The surface this binder covers is mostly greasy: a leucine-rich strand, nonpolar faces on the neighboring helices, and a rim of loops and polar side chains. It belongs to a Flavobacteriaceae methyltransferase, possibly just one domain of it. The binder is an 85-residue miniprotein with three strands and three helices. Every structure and every effect on binding here is computed, not measured.

Target sequence: MSTVCTPPFVYDLITKCFYDKANYPGYKTIIDYKAALLKNNNLIQVIDLGAGSQVMKQKERSISKMAKNAGSTNKRAKLLYRLSNYFKPENSLELGTSLGIATAALHLGNPQASITTIEGCPNISAFSKSNFEVFKLKKLRLLQVILMMKLNNLKPIVTI

Starting binder: MRRKRAIVIDPDGEIHVATAEALNRGLDEFIENAPPEIRRASEEFKRGPDGNIILYLLAEYNPELREAARALARRIVELAREEES

In silico complex, binder last:
């Protein structure tokens, strides 16, 4: 048995976190956060520098379509809330803020702790920062950093 | 919650349990050449090798970033497994 995943630890995680049936008040805020995104038909210019790309790419995307296609489902966001509430981490790190659904869920589950979230696209970063303020989410540190350098340090994921 | 663990949520939504040490080592590899602000944030995020803090690592929708995040998650799990051998 893994020293990390002992039977008592796994049993408690499953029974007290994964299958926790409580209806936390913060769930409403998560649902409202995503619902607002799904109704936002504004277009945003997504700036992307992929690991294998030497050229900055821009692609126009609808916020509502981004939230529908790439955003966390309400079920997954509620699970993130419960994980944050269960573990009560002093610090959390998120790579890829995107529209901030997961960020909001992690925050609302443990609002006293700091979250650092990193977003490479300046336009997405600015939008999500504004959206956090609209929903009055505090103690979120959003860093806008182009991540191309980090991807150069990893072995290529793509093989022939 | 009473154990020193690192929780890693990968881009596919799978939850992996590792150690704070394995997470810190994987992050060190991932950010080796990152800008100073990222390295500073990572240092504030990391705790000692005995893992006093449970950490979350999430990935975003960007396909290239998702692949890098998958690799990071796999690497952290690999490092945790090596600790058990």
């Amino acid at each position: 048995m893994s020293t990390v995943c002992t039977p008592p630890f796994v049993y408690d995680l499953i029974t007290k976190c994964f299958y926790d049936k409580a209806n936390y008040p913060g769930y409403k805020t998560i649902i409202d956060y995503k619902a607002a995104l799904l109704k936002n038909n504004n277009l945003i210019q997504v700036i992307d520098l992929g690991a294998g790309s030497q050229v900055m790419k821009q692609k126009e995307r609808s916020i509502s379509k981004m939230a529908k296609n790439a955003g966390s489902t309400n079920k997954r966001a509620k699970l993130l809330y419960r994980l944050s509430n269960y573990f009560k981490p002093e610090n959390s790190l998120e790579l890829g803020t995107s529209l901030g659904i997961a960020t909001a869920a992690l925050h609302l589950g443990n609002p006293q702790a700091s979250i650092t979230t990193i977003e490479g696209c300046p336009n997405i970063s600015a939008f999500s920062k504004s959206n956090f303020e609209v929903f009055k989410l505090k103690k979120l540190r959003l860093l806008q950093v182009i991540l191309m350098m980090k991807l150069n340090n990893l072995k290529p994921i793509v093989t022939i | 919650m009473r154990r020193k663990r690192a929780i890693v949520i990968d881009p596919d939504g799978e939850i992996h349990v590792a150690t704070a040490e394995a997470l810190n080592r994987g992050l060190d590899e991932f950010i080796e050449n990152a800008p100073p602000e990222i390295r500073r944030a990572s240092e504030e995020f990391k705790r000692g090798p005995d893992g006093n803090i449970i950490l979350y690592l999430l990935a975003e929708y960007n396909p290239e970033l998702r692949e890098a995040a998958r690799a990071l998650a796999r690497r952290i799990v690999e490092l945790a497994r090596e600790e058990e051998s």

Each mutant is built on, and compared with, the best binder so far, called the working design. Mutations are always in the binder.

What happens with Ile9Lys, Gly13Gln, Phe30Glu and Leu55Met together? Ile9 rests against target Leu80, and Phe30 against target Leu95. The mutant is predicted to bind far worse and cannot be placed reliably. Putting charges at two oily contacts is a likely cause.

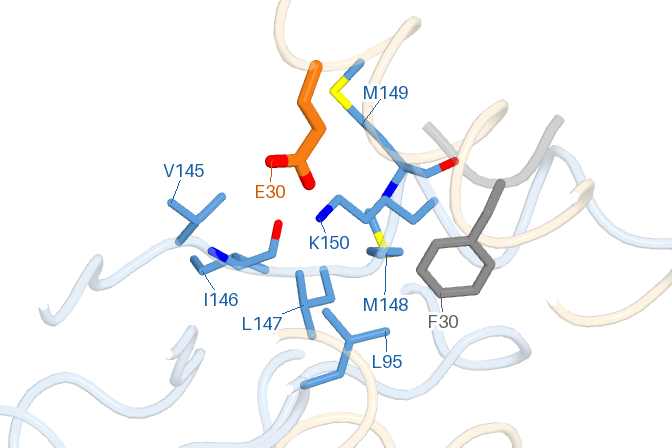
Phe30Glu overlaid near target Leu95 and Met149, with the old side chain gray, the new one orange and the target blue. Dashes in these pictures mark polar contacts in a single prediction; only those that persist from model to model count as bonds in the text.

Does Ala41Gly matter? Ala41, in the second helix, only grazes target Thr116, Arg141 and Leu143. The modelled interaction is essentially unchanged, so alanine stays. The binder shifts and trades a few contacts, suggesting that this methyl group contributes little.

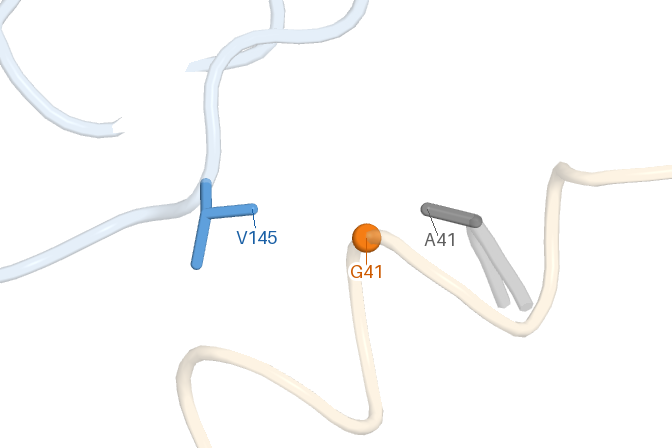
Ala41Gly overlaid beside target Val145.

How about Gly13Pro, Val17Ala, Leu58Ile and Asn62Asp? Val17 covers target Val4, Cys5 and Phe9, while Leu58 makes a backbone hydrogen bond with target Leu95. These mutations are expected to hurt badly, leaving no dependable binding mode. Proline may distort the second strand, and alanine would cover less of the nonpolar patch.

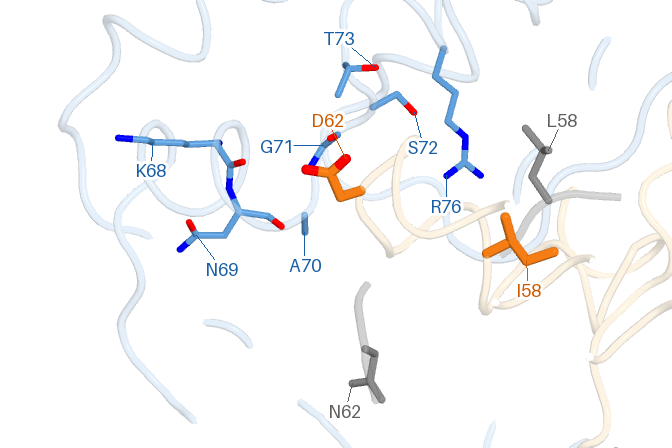
Leu58Ile and Asn62Asp overlaid near target Ala70, Ser72 and Arg76.

What do Ile7Glu, Glu32Asp, Ile38Met and Ala71Met do? Ile7 touches target Phe87, Ile38 meets target Ile118 and Val145, and Ala71 meets target Ile157. The set is predicted to destabilize the complex severely. No clear arrangement emerges, perhaps because glutamate is costly to bury against an aromatic ring.

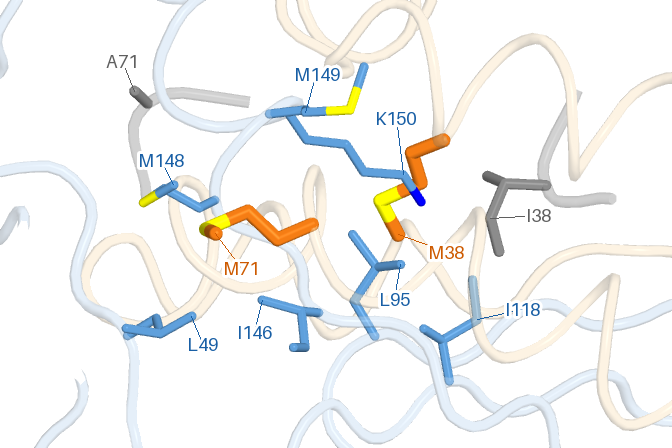
Ile38Met and Ala71Met overlaid near target Ile118 and Met149.

And Ile53Met alone? Ile53, in the third strand, brushes target Pro89 and Asn91. The modelled interaction gets stronger, and this becomes the working design. Methionine itself makes only light contact, but binder Asn52 and Ile54 gain backbone hydrogen bonds to target Glu90 and Asn91. An unbranched side chain may let the strands pair further.

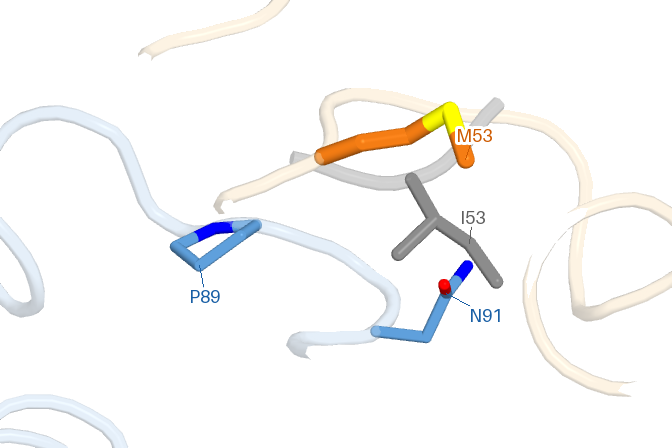
Ile53Met overlaid beside target Pro89 and Asn91.

What follows from Glu44Arg, Leu55Phe, Tyr56Leu and Ala59Asn? Glu44 forms a salt bridge with target Arg141, and Tyr56 lies against target Glu94, Ala102 and Leu106. Predicted binding holds about level, and the mutations are not kept. The salt bridge goes, but Leu56 retains the backbone bonds to target Leu93 and Leu95, which may matter more than the ring.

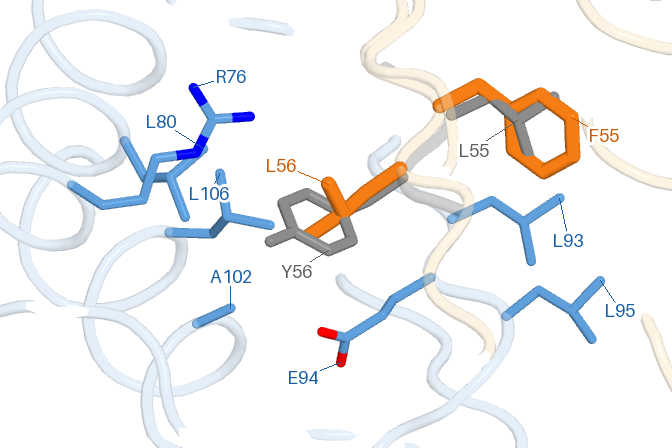
Tyr56Leu and Leu55Phe with target Leu93, Glu94 and Leu106.

Does Asn52Asp make a difference? Asn52 hydrogen-bonds to the backbone of target Phe87 and Glu90. The mutant is predicted to bind worse. The binder shifts, losing both bonds and the one between its Ile54 and target Asn91. Aspartate lacks the amide's hydrogen donor, which may matter in this version of the loop.

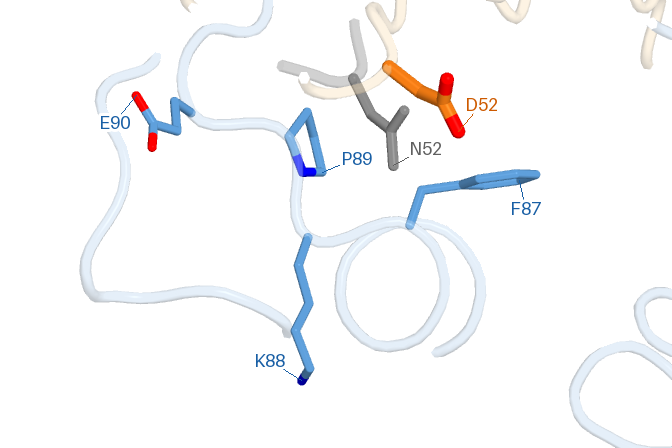
Asn52Asp beside target Phe87 and Glu90.

What about Asp50Asn, Leu55Ile, Tyr61Asp and Asn62Asp? Leu55 contacts target Leu93, and Tyr61 leans on target Arg61 and Met66. The modelled interaction stays about the same, so the working design stands. Asp61 loses the ring's contacts and Asp62 approaches the like-charged target Asp48, but new packing elsewhere may compensate.

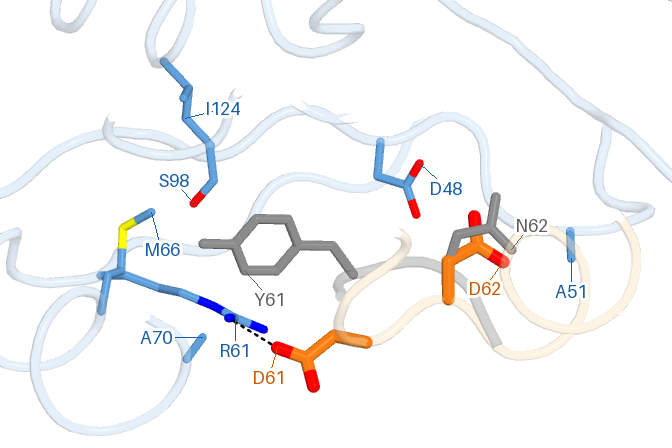
Tyr61Asp and Asn62Asp near target Asp48, Arg61 and Met66.

How does Ala80Leu fare? Ala80, in the third helix, has no lasting contact with the target. The mutant is predicted to bind far worse, with no trustworthy placement. The contacts do not explain this, though a bulkier residue might disturb the binder's own fold.

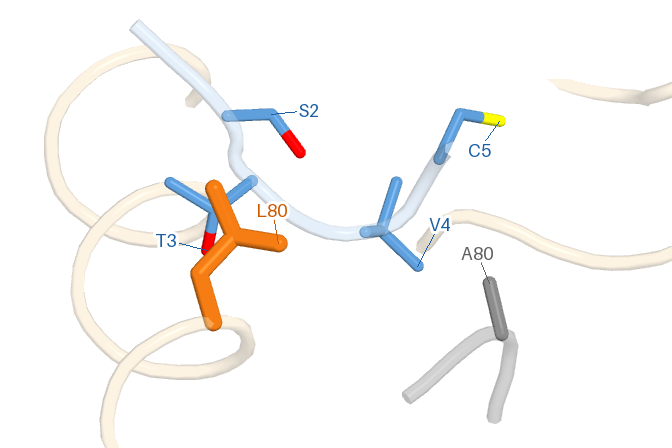
Ala80Leu overlaid near target Thr3 and Val4.

What comes of Gly13Ser, Phe30Arg, Tyr56His and Glu64Leu? The Gly13 backbone bonds to target Arg76, Phe30 skims target Leu95, Tyr56 pairs with the target strand, and Glu64 touches target Ala51. The modelled interaction gets much weaker, and the binder's position becomes uncertain. More polar residues at 30 and 56 may suit their greasy surroundings poorly.

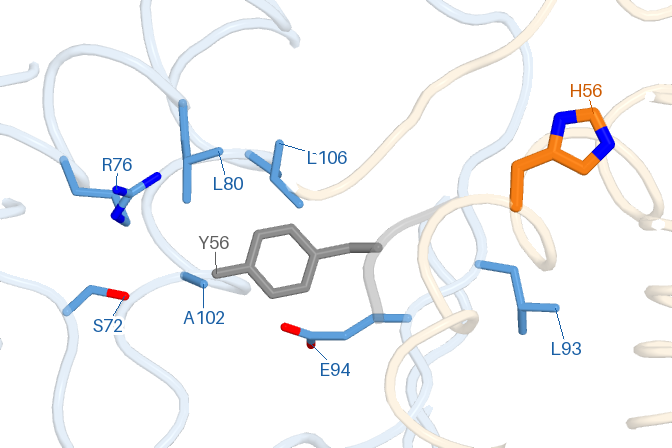
Tyr56His overlaid among target Leu80, Glu94 and Leu106.

And Ile7Glu, Ile54Val, Glu60Phe and Ala68Leu? Both isoleucines press on target Leu83 and Phe87. The combination is expected to hurt greatly and gives no convincing complex. Adding a charge while trimming a side chain could spoil that shared patch.

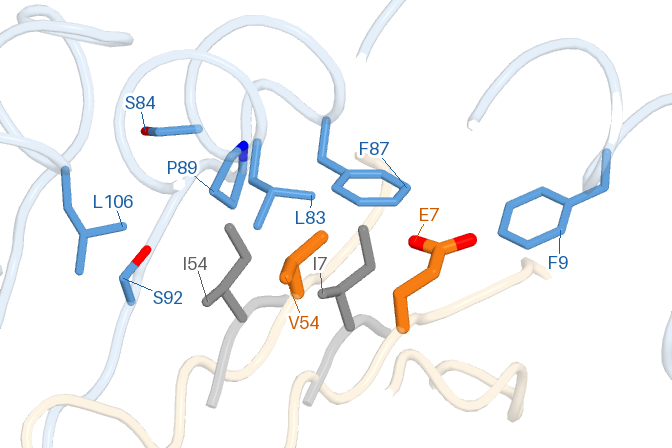
Ile54Val and Ile7Glu around target Leu83 and Phe87.

What is the effect of Ile7Leu, Glu60Tyr, Glu64Asp and Leu72Glu? Ile7 sits on that same patch, while Glu60 and Glu64 touch target Ala70 and Ala51. The set is predicted to destabilize the complex. Tyr60 reaches target Ser98 and Ile124, but Leu7 loses target Leu83, hinting that shape matters as well as greasiness. Glu72, off the interface, might also unsettle the fold.

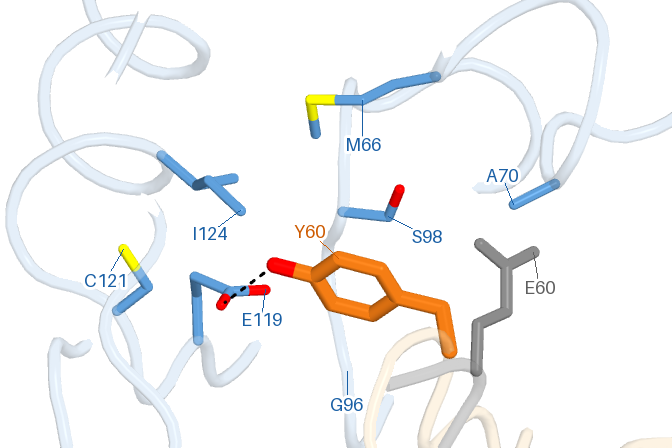
Glu60Tyr near target Ala70, Ser98 and Ile124.

Where do Phe45Asn, Pro49Asn, Asn52Val and Glu84Met lead? Phe45 lies across target Asn91, Ser92 and Leu93, while Pro49 and Asn52 engage target Glu90. Predicted binding is far worse, with no settled geometry. Losing both the aromatic cover and the amide at 52 plausibly loosens this end of the paired strands.

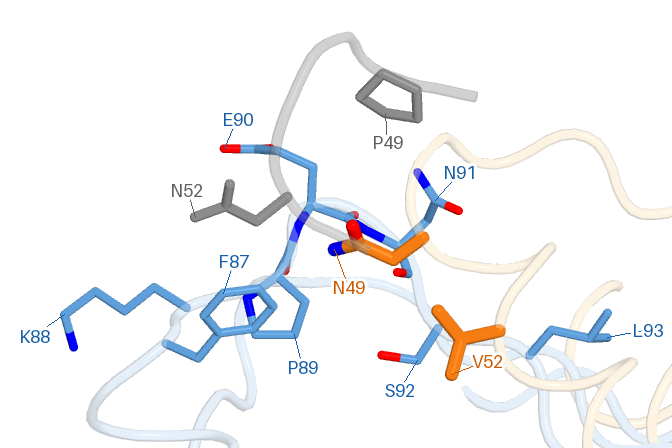
Asn52Val and Pro49Asn overlaid near target Phe87, Glu90 and Asn91.

What does Leu58Lys do alone? Leu58, just past the third strand, touches target Gly96 and bonds to the backbone of target Leu95. The mutation is predicted to stabilize the complex and joins the working design. Lysine keeps both contacts, so the reason is unclear, although its charge may complement nearby target Glu94.

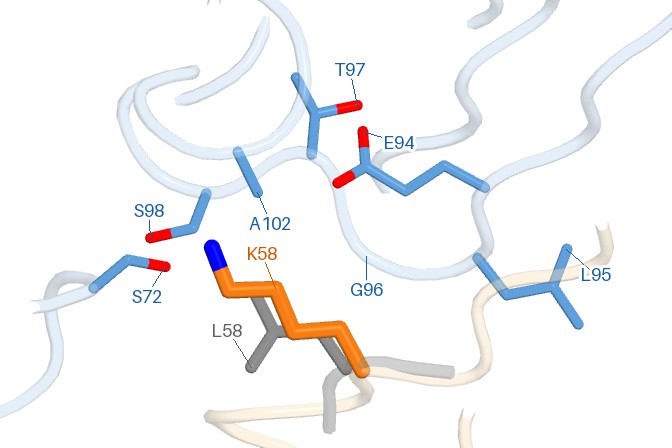
Leu58Lys beside target Glu94, Leu95 and Gly96.

How do Ile7Tyr, Val17Pro, Ile54Leu and Lys58Glu compare? Both isoleucines contact target Leu83 and Phe87, Val17 meets target Phe9, and Lys58 meets target Gly96. The modelled interaction gets far weaker. Glu58 gains a salt bridge to target Arg76, but Tyr7 and Leu54 both leave target Leu83. Poorer packing, or proline in a strand, may outweigh the new charge pair.

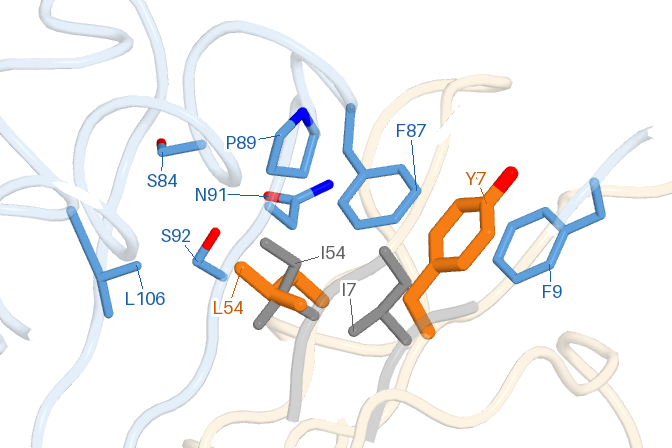
Ile54Leu and Ile7Tyr with target Phe9, Phe87 and Pro89.

What if Ser42Ile, Gly48Leu, Asn52Asp and Tyr61Asp arrive together? Ser42 has no regular partner, Gly48 grazes target Glu90 and Asn91, Asn52 bonds to target Phe87 and Glu90, and Tyr61 touches target Arg61, Met66 and Ile124. The set is expected to help, and all four are kept. As the binder shifts, Leu48 settles against target Asn91, Ile42 brushes target Leu93 and Ile118, and Asp52 makes backbone bonds with target Glu90 and Asn91. Asn52Asp was unfavorable alone, so its effect probably depends on its neighbors.

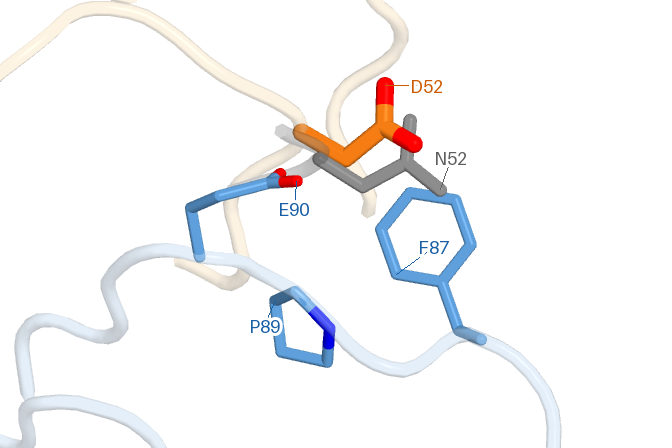
Asn52Asp with target Phe87, Pro89 and Glu90.

What about Phe45His, Ile54Phe, Lys58Ala and Asp61Arg? Phe45 covers the target strand, and Ile54 fits against target Leu83, Phe87 and Pro89. This mutant is predicted to bind much worse. Phe54 reaches target Leu106 but loses target Phe87 and the backbone bond to target Asn91, so the ring may be too bulky for the pairing.

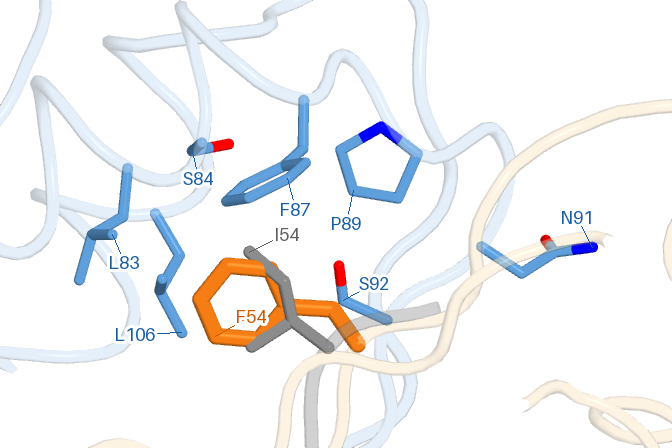
Ile54Phe among target Phe87, Asn91 and Leu106.

The best design overall carries Ser42Ile, Gly48Leu, Asn52Asp, Ile53Met, Leu58Lys and Tyr61Asp. It is predicted to bind far better than the start, with a confidently modelled interface.

Final binder: MRRKRAIVIDPDGEIHVATAEALNRGLDEFIENAPPEIRRAIEEFKRLPDGDMILYLKAEDNPELREAARALARRIVELAREEES

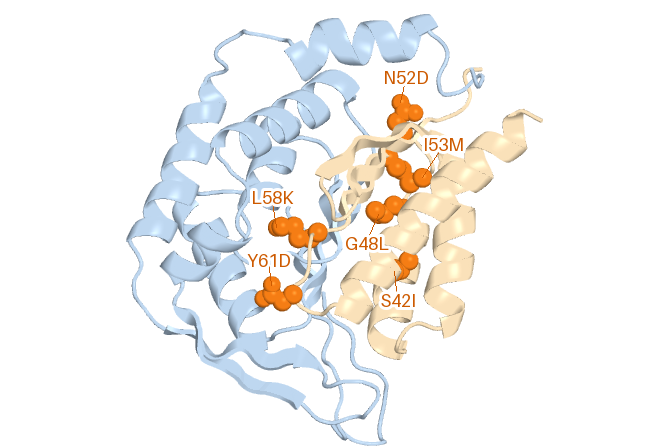
The final complex, with the target pale blue, the binder pale orange and the mutated side chains as orange spheres.

What does this target want? The predictions favor a binder whose backbone, from 52 to 58, pairs with the target from Glu90 to Leu95. Around it they favor nonpolar cover: Ile7 and Ile54 on target Leu83 and Phe87, Val17 on target Phe9, and Phe45 over the target strand. Every mutant altering those four fared worse, though always with other mutations present. Met53 and Lys58 are each expected to help, while Ile42, Leu48, Asp52 and Asp61 are supported only as a group.

The tyrosines at 56 and 61 and the Glu44 salt bridge appear negotiable. The predictions argue against Leu80 in the binder and Asp52 on its own, and more tentatively against charges at 7, 9 and 30 and proline in the second strand.